# Reshaping a minibinder against a cofilin-2-like protein

The surface covered by this binder lay on a cofilin-2-like protein, along a helical stretch bordered by strands and the N-terminal loop. The binder was a 70-residue helical miniprotein.

Target sequence: MASGVAISDEVVYHYNAIRVRQTGTEVGQRFKLVVMCLSKDQKSIVVDVENCLKVKDVGNSDVLKQILSKLPTNECRYALYDCSYASMESVKEDLVFILSAPENASLKSRMVYASSKAGLKAKMPGLKFEWQINEPADREASCLVEKLGGKVMVKSLEGIRVDQ

Starting binder: QQQQQEREFAEFFFAAFEDLLQEYQQNARSRYGGEDGYEEDFYELEQEFERQAEWMTQLFEEFIRENEEQ

In silico complex, binder last:
């Protein structure tokens, strides 16, 4: 049973834009992070344009901290994060679906985001990794490494060694 | 008003839980539906389901506590 929340066409457009590497598209113009939220009338999931990041907007410092700075600690958000990490064999880029439903967000908001997640994911097929953030500890890099397959699979995350 | 809020919250909770269960079942079919499915791979999927179910149960318990204090 769906929550009745619709998924805006803009969300599907951004999902395709962050997922598909298009020929001729400059690397800096690719999305690094797409943030989504409920509309004010709570009838649809829309893109949170102000909090989206393109590759060119991400500085040289701790990339994960920059990504997380776009997810409020007192409000819920969904996000798609184009995560760059290295295994023993290669550097990989994979989409991570994030549900950020922090304990400081209202109870009603956390439940609406929980109940709407499946409908949203149905519009974004092929996502392999999920990262649910509820507590401050869930924002640690080690938690994301675990979601990506643990230290056996992940030797560095966004250029920072995590296997040590 | 308290009873209506409880009914609305229960409906959200059960809808979200039903969606979680359907997702778990779909993932089990797609990953482990063949002859080569193994218990250790299924264990990781089951643990993720249990973790999310526990979180949703905690949301429900929190709602009950807030309404009892009203």
């Amino acid at each position: 049973m769906a929550s009745g929340v619709a998924i805006s066409d803009e969300v599907v457009y951004h999902y395709n834009a962050i997922r598909v590497r298009q020929t001729g598209t400059e690397v800096g113009q690719r999305f690094k992070l797409v943030v989504m939220c409920l509309s004010k009338d709570q009838k649809s999931i829309v893109v949170d344009v102000e909090n989206c990041l393109k590759v060119k907007d991400v500085g040289n410092s701790d990339v994960l901290k920059q990504i997380l700075s776009k997810l409020p600690t007192n409000e819920c958000r969904y996000a798609l994060y184009d995560c760059s990490y290295a295994s023993m064999e290669s550097v990989k880029e994979d989409l991570v679906f994030i549900l950020s439903a922090p304990e400081n967000a209202s109870l009603k908001s956390r439940m609406v985001y929980a109940s709407s997640k499946a409908g949203l994911k149905a519009k974004m097929p092929g996502l392999k990794f999920e990262w649910q953030i509820n507590e401050p500890a869930d924002r640690e890099a080690s938690c994301l490494v675990e979601k990506l397959g643990g230290k056996v699979m992940v030797k560095s995350l966004e250029g920072i060694r995590v296997d040590q | 008003q308290q009873q209506q809020q409880e009914r609305e919250f229960a409906e959200f909770f059960f809808a979200a839980f039903e969606d979680l269960l359907q997702e778990y079942q779909q993932n089990a079919r797609s990953r482990y539906g063949g002859e080569d499915g193994y218990e250790e791979d299924f264990y990781e999927l089951e643990q993720e389901f249990e973790r999310q179910a526990e979180w949703m149960t905690q949301l429900f318990e929190e709602f009950i506590r807030e309404n009892e204090e009203q």

Every structure and binding outcome described here was computed rather than measured. Each step mutated the parent, meaning the best design so far. The first parent, the starting binder, could not be placed reliably on the target.

## Step 1: Trp55Gln

Trp55Gln was predicted to be an affinity-reducing change. It replaced a large aromatic ring in the binder's second helix with a polar amide. Lost nonpolar surface may have mattered, but neither design had a dependable pose. The mutation was dropped.

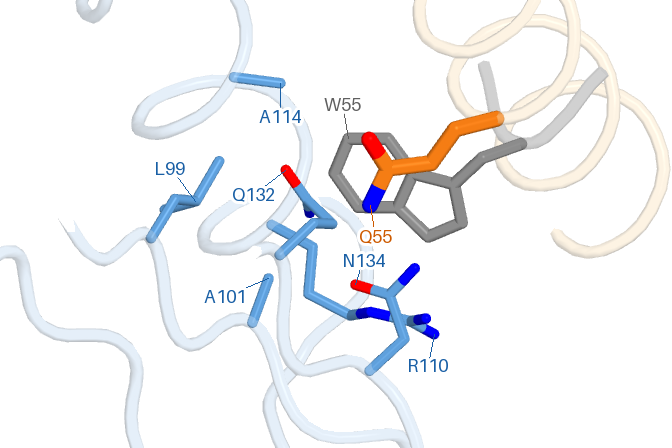
Trp55Gln, with the old side chain gray, the new one orange, and target residues including Leu99, Ala101 and Ala114 blue. Each close-up shows one of several predicted models, with close polar atoms joined by dashes; the text goes by what most predictions agree on, which may be fewer bonds.

## Step 2: Gln52Ser

The Gln52Ser variant roughly kept the parent's predicted binding strength. The small polar serine, in the second helix, grazed target Lys117, but the parent offered no reliable contacts for comparison. The parent stayed.

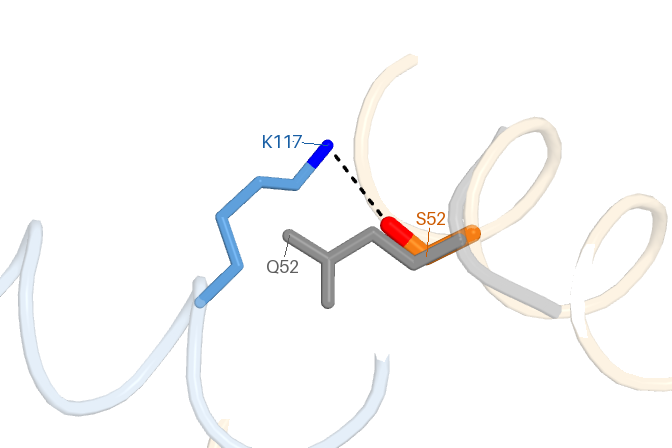
Gln52Ser beside target Lys117, with the old binder overlaid on the new pose.

## Step 3: Phe13Arg, Leu59Lys and Phe63Met

Taken together, Phe13Arg, Leu59Lys and Phe63Met appeared to disfavor binding in the prediction and were discarded. Putting charges at hydrophobic positions in both helices may have been costly, though no trustworthy pose showed how.

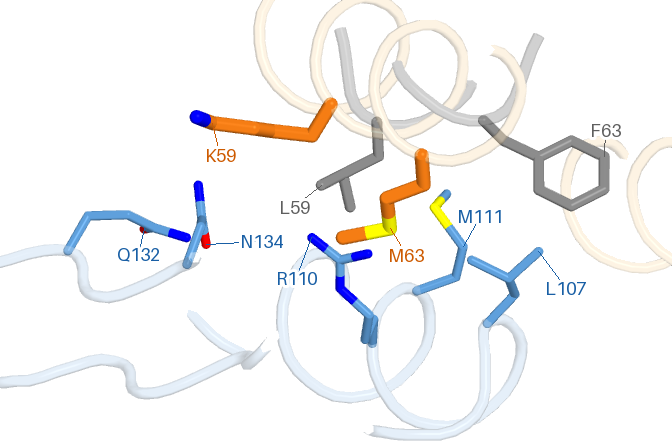
Leu59Lys and Phe63Met near target Leu107, Arg110 and Met111, with the old binder overlaid on the new pose.

## Step 4: Glu66Gln

The charge-removing mutation Glu66Gln weakened predicted binding and was not kept. It preserved side-chain size late in the second helix, suggesting that charge mattered, but both poses were too uncertain to say why.

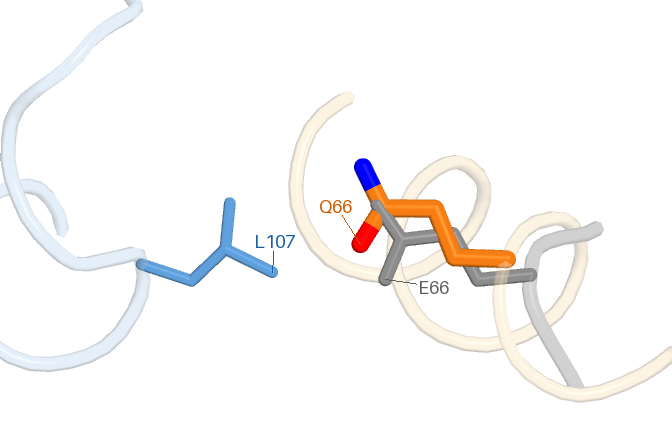
Glu66Gln near target Leu107, with the old binder overlaid on the new pose.

## Step 5: Phe13Met

In this binder, Phe13Met boosted predicted binding, and the variant became the parent. The complex now had a credible pose, yet Met13, in the binder's first helix, made no consistent target contact. A flexible nonpolar chain may have let the helices settle better than a rigid ring did.

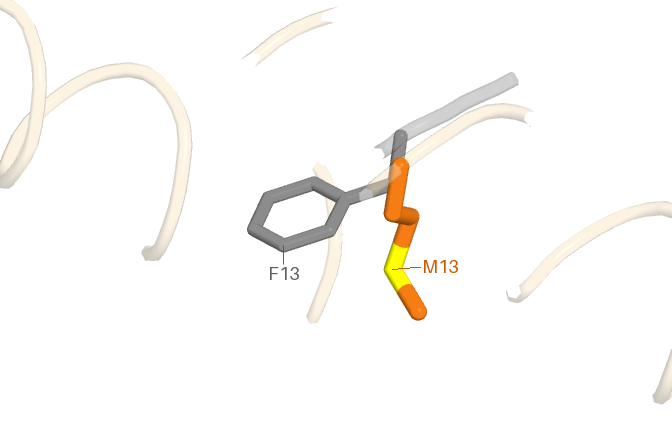
Phe13Met, with the old binder overlaid on the new pose and no target residue close enough to draw.

## Step 6: Ala15Ile, Gln52Arg and Glu62Ile

Combining Ala15Ile, Gln52Arg and Glu62Ile was predicted to be strongly affinity-reducing. In the parent, Ala15 rested against target Ala2, Gln52 hydrogen-bonded to target Lys117 and Gln132, and Glu62 lay against target Leu107. The variant lost its defined pose and was rejected. Arginine may have repelled the lysine, although its effect was not isolated.

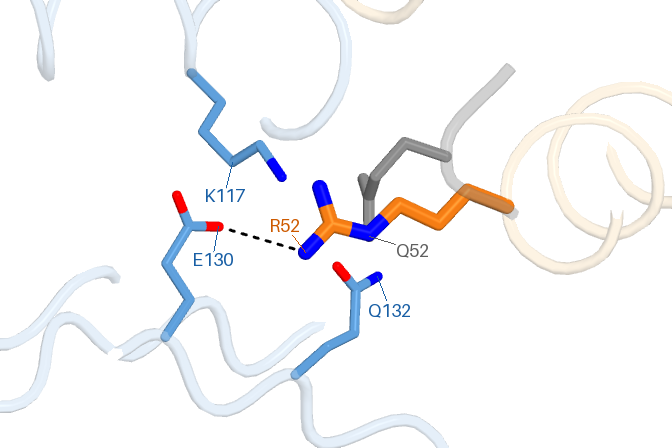
Gln52Arg among target Lys117, Glu130 and Gln132.

## Step 7: Glu66Pro

The modelled interaction of the Glu66Pro variant lost much strength against the parent, which was retained. Glu66 had leaned on target Leu107, whereas the variant could not be placed reliably. Like glutamine earlier, proline removed a possibly useful charge, and it may also have distorted the helix.

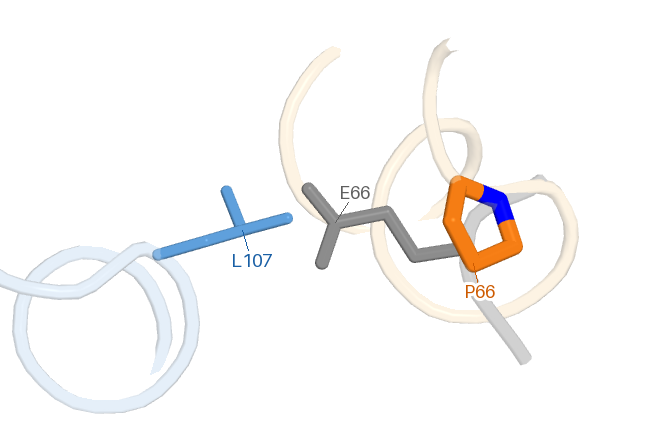
Glu66Pro near target Leu107, with the variant overlaid on the parent's pose.

## Step 8: Phe9Tyr, Ala16Gly and Tyr38Pro

As a group, Phe9Tyr, Ala16Gly and Tyr38Pro appeared to favor binding in the model, and all were carried forward. Tyr9 preserved the ring's contact with target Met111 and added target Lys108. Gly16 only brushed target Ser115, where alanine had packed, and loop position 38 made no steady contact before or after.

Elsewhere, binder Met13 gained contact with target Met111, and binder Met56 with target Ser115, while binder Asp19 lost a hydrogen bond to the backbone of target Ala2. Better packing plausibly outweighed that loss, but no single mutation could be credited.

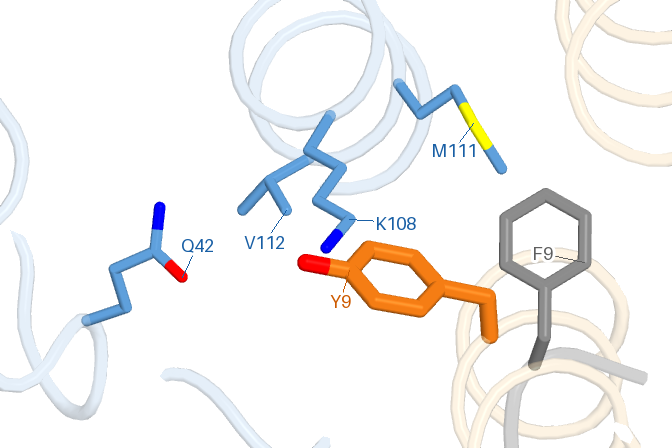
Phe9Tyr near target Lys108, Met111 and Val112, with the old binder overlaid on the new pose.

## Step 9: Tyr9Asn, Glu23Phe and Phe60Ala

The triple mutation Tyr9Asn, Glu23Phe and Phe60Ala greatly weakened predicted binding and was dropped. Tyr9 had covered target Lys108 and Met111, Glu23 had formed a salt bridge with target Lys121, and Phe60 had skimmed target Met111. Losing those rings and the charge pair together could explain why no clear pose remained.

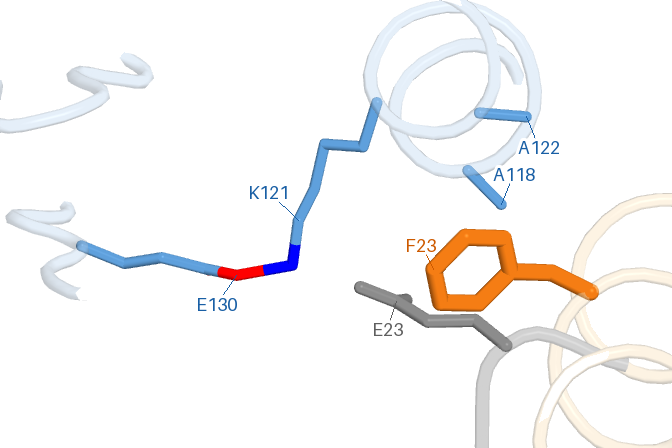
Glu23Phe near target Ala118, Lys121 and Glu130.

## Step 10: Gln52Ser

In this parent, Gln52Ser sharply reduced predicted binding and was rejected. The pose became uncertain, probably because serine was too short to maintain glutamine's hydrogen bonds to target Lys117 and Gln132. The same mutation had been neutral in step 2, when there was perhaps no settled interface to damage.

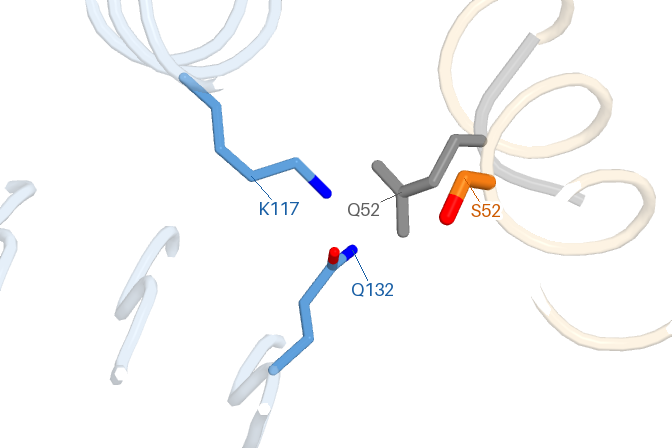
Gln52Ser beside target Lys117 and Gln132.

## Step 11: Leu20Gly

Taken on its own, Leu20Gly appeared to disfavor modelled binding heavily and was discarded. Leu20 had only grazed target Ala118, hardly enough to explain the loss of a defined pose. Glycine may instead have destabilized the first helix or left a gap within the binder.

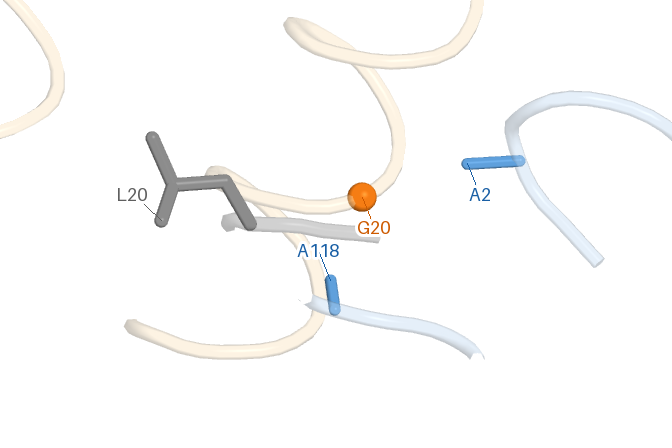
Leu20Gly near target Ala2 and Ala118.

## Step 12: Met13Gln

Met13Gln was computed to be a strongly affinity-reducing change, so methionine stayed. Met13 had nestled against target Met111, and the glutamine variant had no dependable pose. Since these side chains are similar in length, the result suggested a need for nonpolar character.

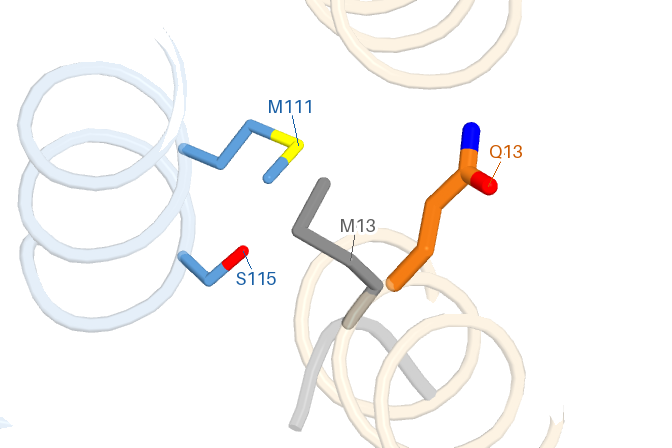
Met13Gln near target Met111 and Ser115.

## Step 13: Leu20Phe

The predicted interaction of the Leu20Phe variant was far weaker than the parent's, and it was set aside. Both side chains made only glancing contact with target Ala118. However, binder Tyr9, Met56 and Phe63 lost their packing against target Met111, Ser115 and Lys108, respectively. Together with the glycine result, this suggested that leucine's size helped align the interface.

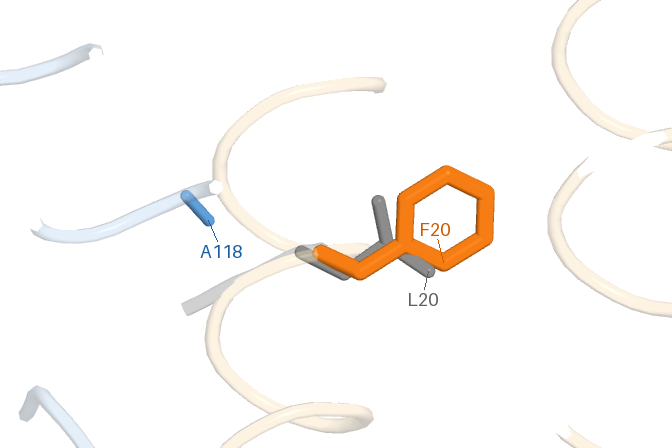
Leu20Phe beside target Ala118.

## Step 14: Glu23Asp, Trp55Phe and Met56Leu

The conservative mutations Glu23Asp, Trp55Phe and Met56Leu together greatly weakened predicted binding. Glu23 had paired with target Lys121, Trp55 had spread across target Leu99, Ala101, Ala114, Gln132 and Asn134, and Met56 had lain over target Ala114 and Ser115. The variant lacked a reliable pose and was dropped. Each replacement had less reach, a plausible cause, though their effects could not be separated.

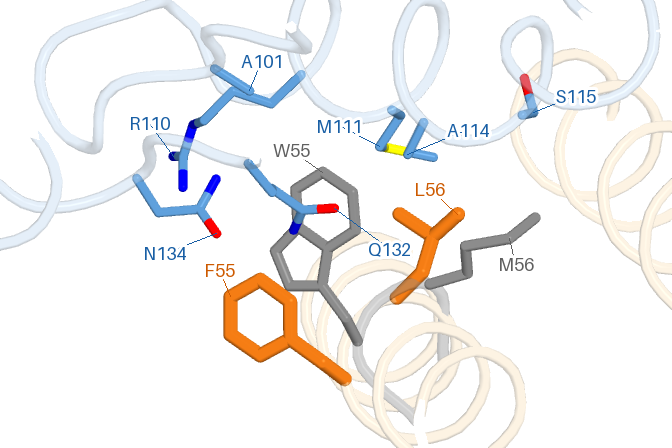
Trp55Phe and Met56Leu near target Ala101, Ala114 and Ser115, with the variant overlaid on the parent's pose.

## Step 15: Phe12Val, Leu20Phe and Glu66Lys

In this binder, Phe12Val, Leu20Phe and Glu66Lys sharply reduced predicted binding and were rejected. Phe12 had pressed against target Val5, Val112 and Ser115, while Leu20 and Glu66 had lightly touched target Ala118 and Leu107, respectively. No convincing pose survived. Leu20Phe had already been very costly alone, so the parts played by the short valine and the charge reversal remained unclear.

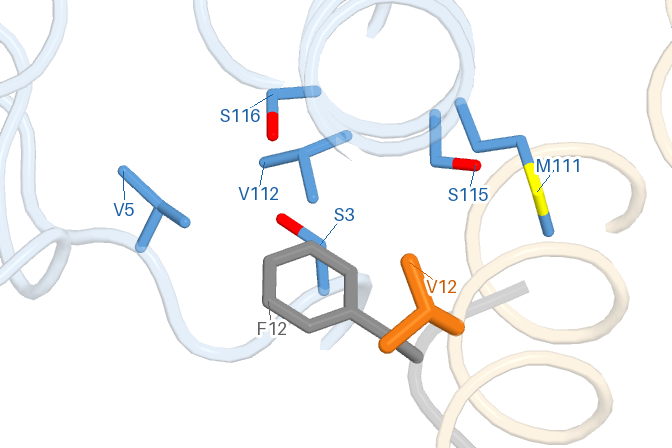
Phe12Val near target Val5, Val112 and Ser115.

## Step 16: Glu23Leu

Glu23Leu was predicted to be affinity-reducing and was not kept. Glutamate had formed a salt bridge with target Lys121, despite lying near the like charge of target Glu130. Leucine instead packed against target Ala118, Lys121 and Ala122.

Binder Asp19 also gained a hydrogen bond to the backbone of target Ser3, and binder Leu20 and Gln52 gained packing against target Ala118 and Lys117, respectively. The salt bridge was apparently worth more than these additions.

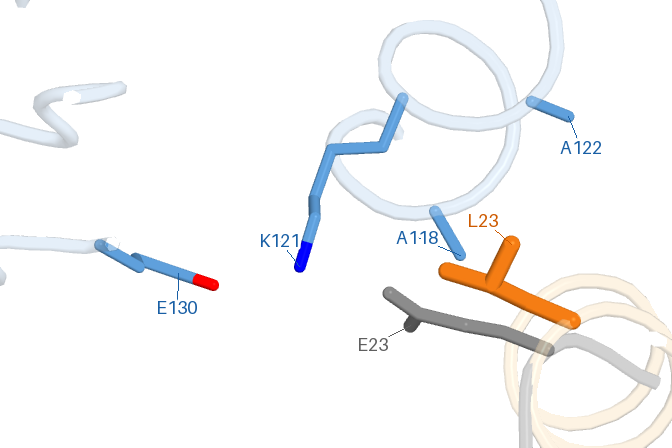
Glu23Leu among target Ala118, Lys121, Ala122 and Glu130.

## Step 17: Arg51Gln, Gln52His and Met56Ala

With Arg51Gln, Gln52His and Met56Ala, the modelled interaction lost much of its strength, and the parent stayed. Replacing Arg51 removed a positive charge near target Lys147, but the hydrogen bonds of binder Gln52 and the packing of binder Met56 also vanished. The binder adopted a different pose, with His52 grazing target Leu107 and neither Gln51 nor Ala56 making steady contact. These losses probably exceeded any relief from repulsion.

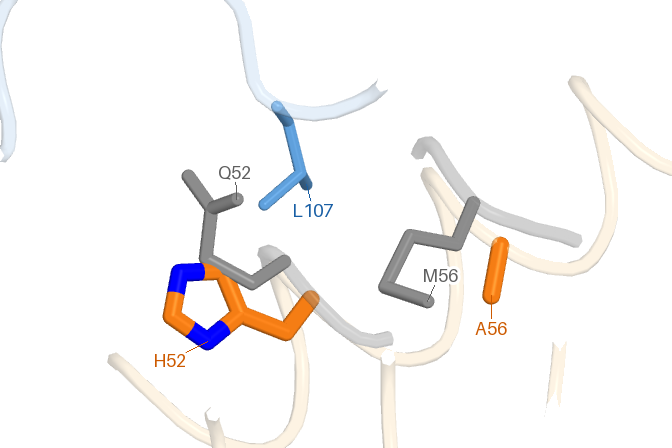
Gln52His and Met56Ala with target Leu107, the old binder overlaid on the new pose.

## Step 18: Phe12Met

Taken on its own, Phe12Met appeared to favor binding in the prediction and was kept. Phenylalanine had contacted target Val5, Val112 and Ser115, whereas methionine settled against target Met111 and Val112. Its long, flexible chain may have fitted this nonpolar patch more closely.

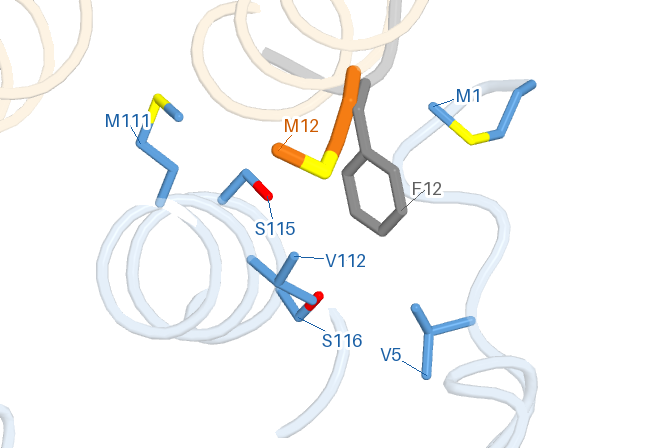
Phe12Met near target Val5, Met111, Val112 and Ser115.

## The final design and what the target wants

Best design overall: QQQQQEREYAEMMFAGFEDLLQEYQQNARSRYGGEDGPEEDFYELEQEFERQAEWMTQLFEEFIRENEEQ

This design carried Phe9Tyr, Phe12Met, Phe13Met, Ala16Gly and Tyr38Pro. It was predicted to bind far better than the start, with a confidently modelled interface.

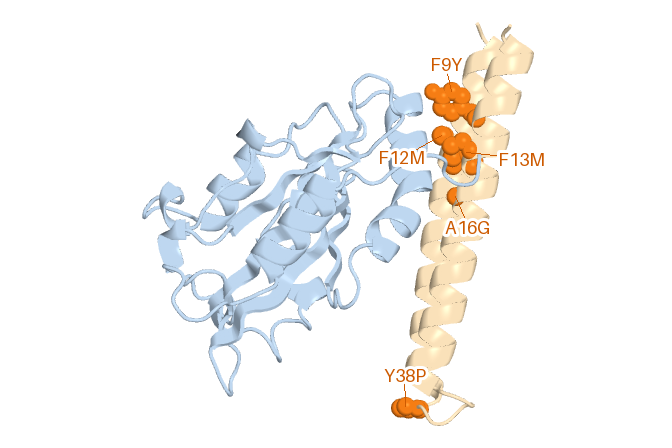
The final complex, with the target pale blue, the binder pale orange and side chains that differ from the start as orange spheres.

The predictions favored a hydrophobic cluster around target Met111, formed by binder Tyr9, Met12, Met13, Leu59, Phe60 and Phe63, with methionine preferred over phenylalanine at positions 12 and 13. Binder Leu59, Glu62 and Phe63 covered target Leu107. The binder's broad Trp55 and long Met56 met target Ala114, with the tryptophan extending to the neighboring strands.

Around this cluster, the models favored polar side chains with enough reach: binder Gln52 for target Lys117 and Gln132, and binder Glu23 for target Lys121. Binder Gln5 also hydrogen-bonded to target Lys108, although it was never varied.

In the binder, the predictions argued against polar replacements at positions 13 and 55, shortening Gln52, trading the Glu23 salt bridge for packing, and replacing Glu66 with glutamine or proline. They also favored leucine over both glycine and phenylalanine at position 20, even though it scarcely met the target.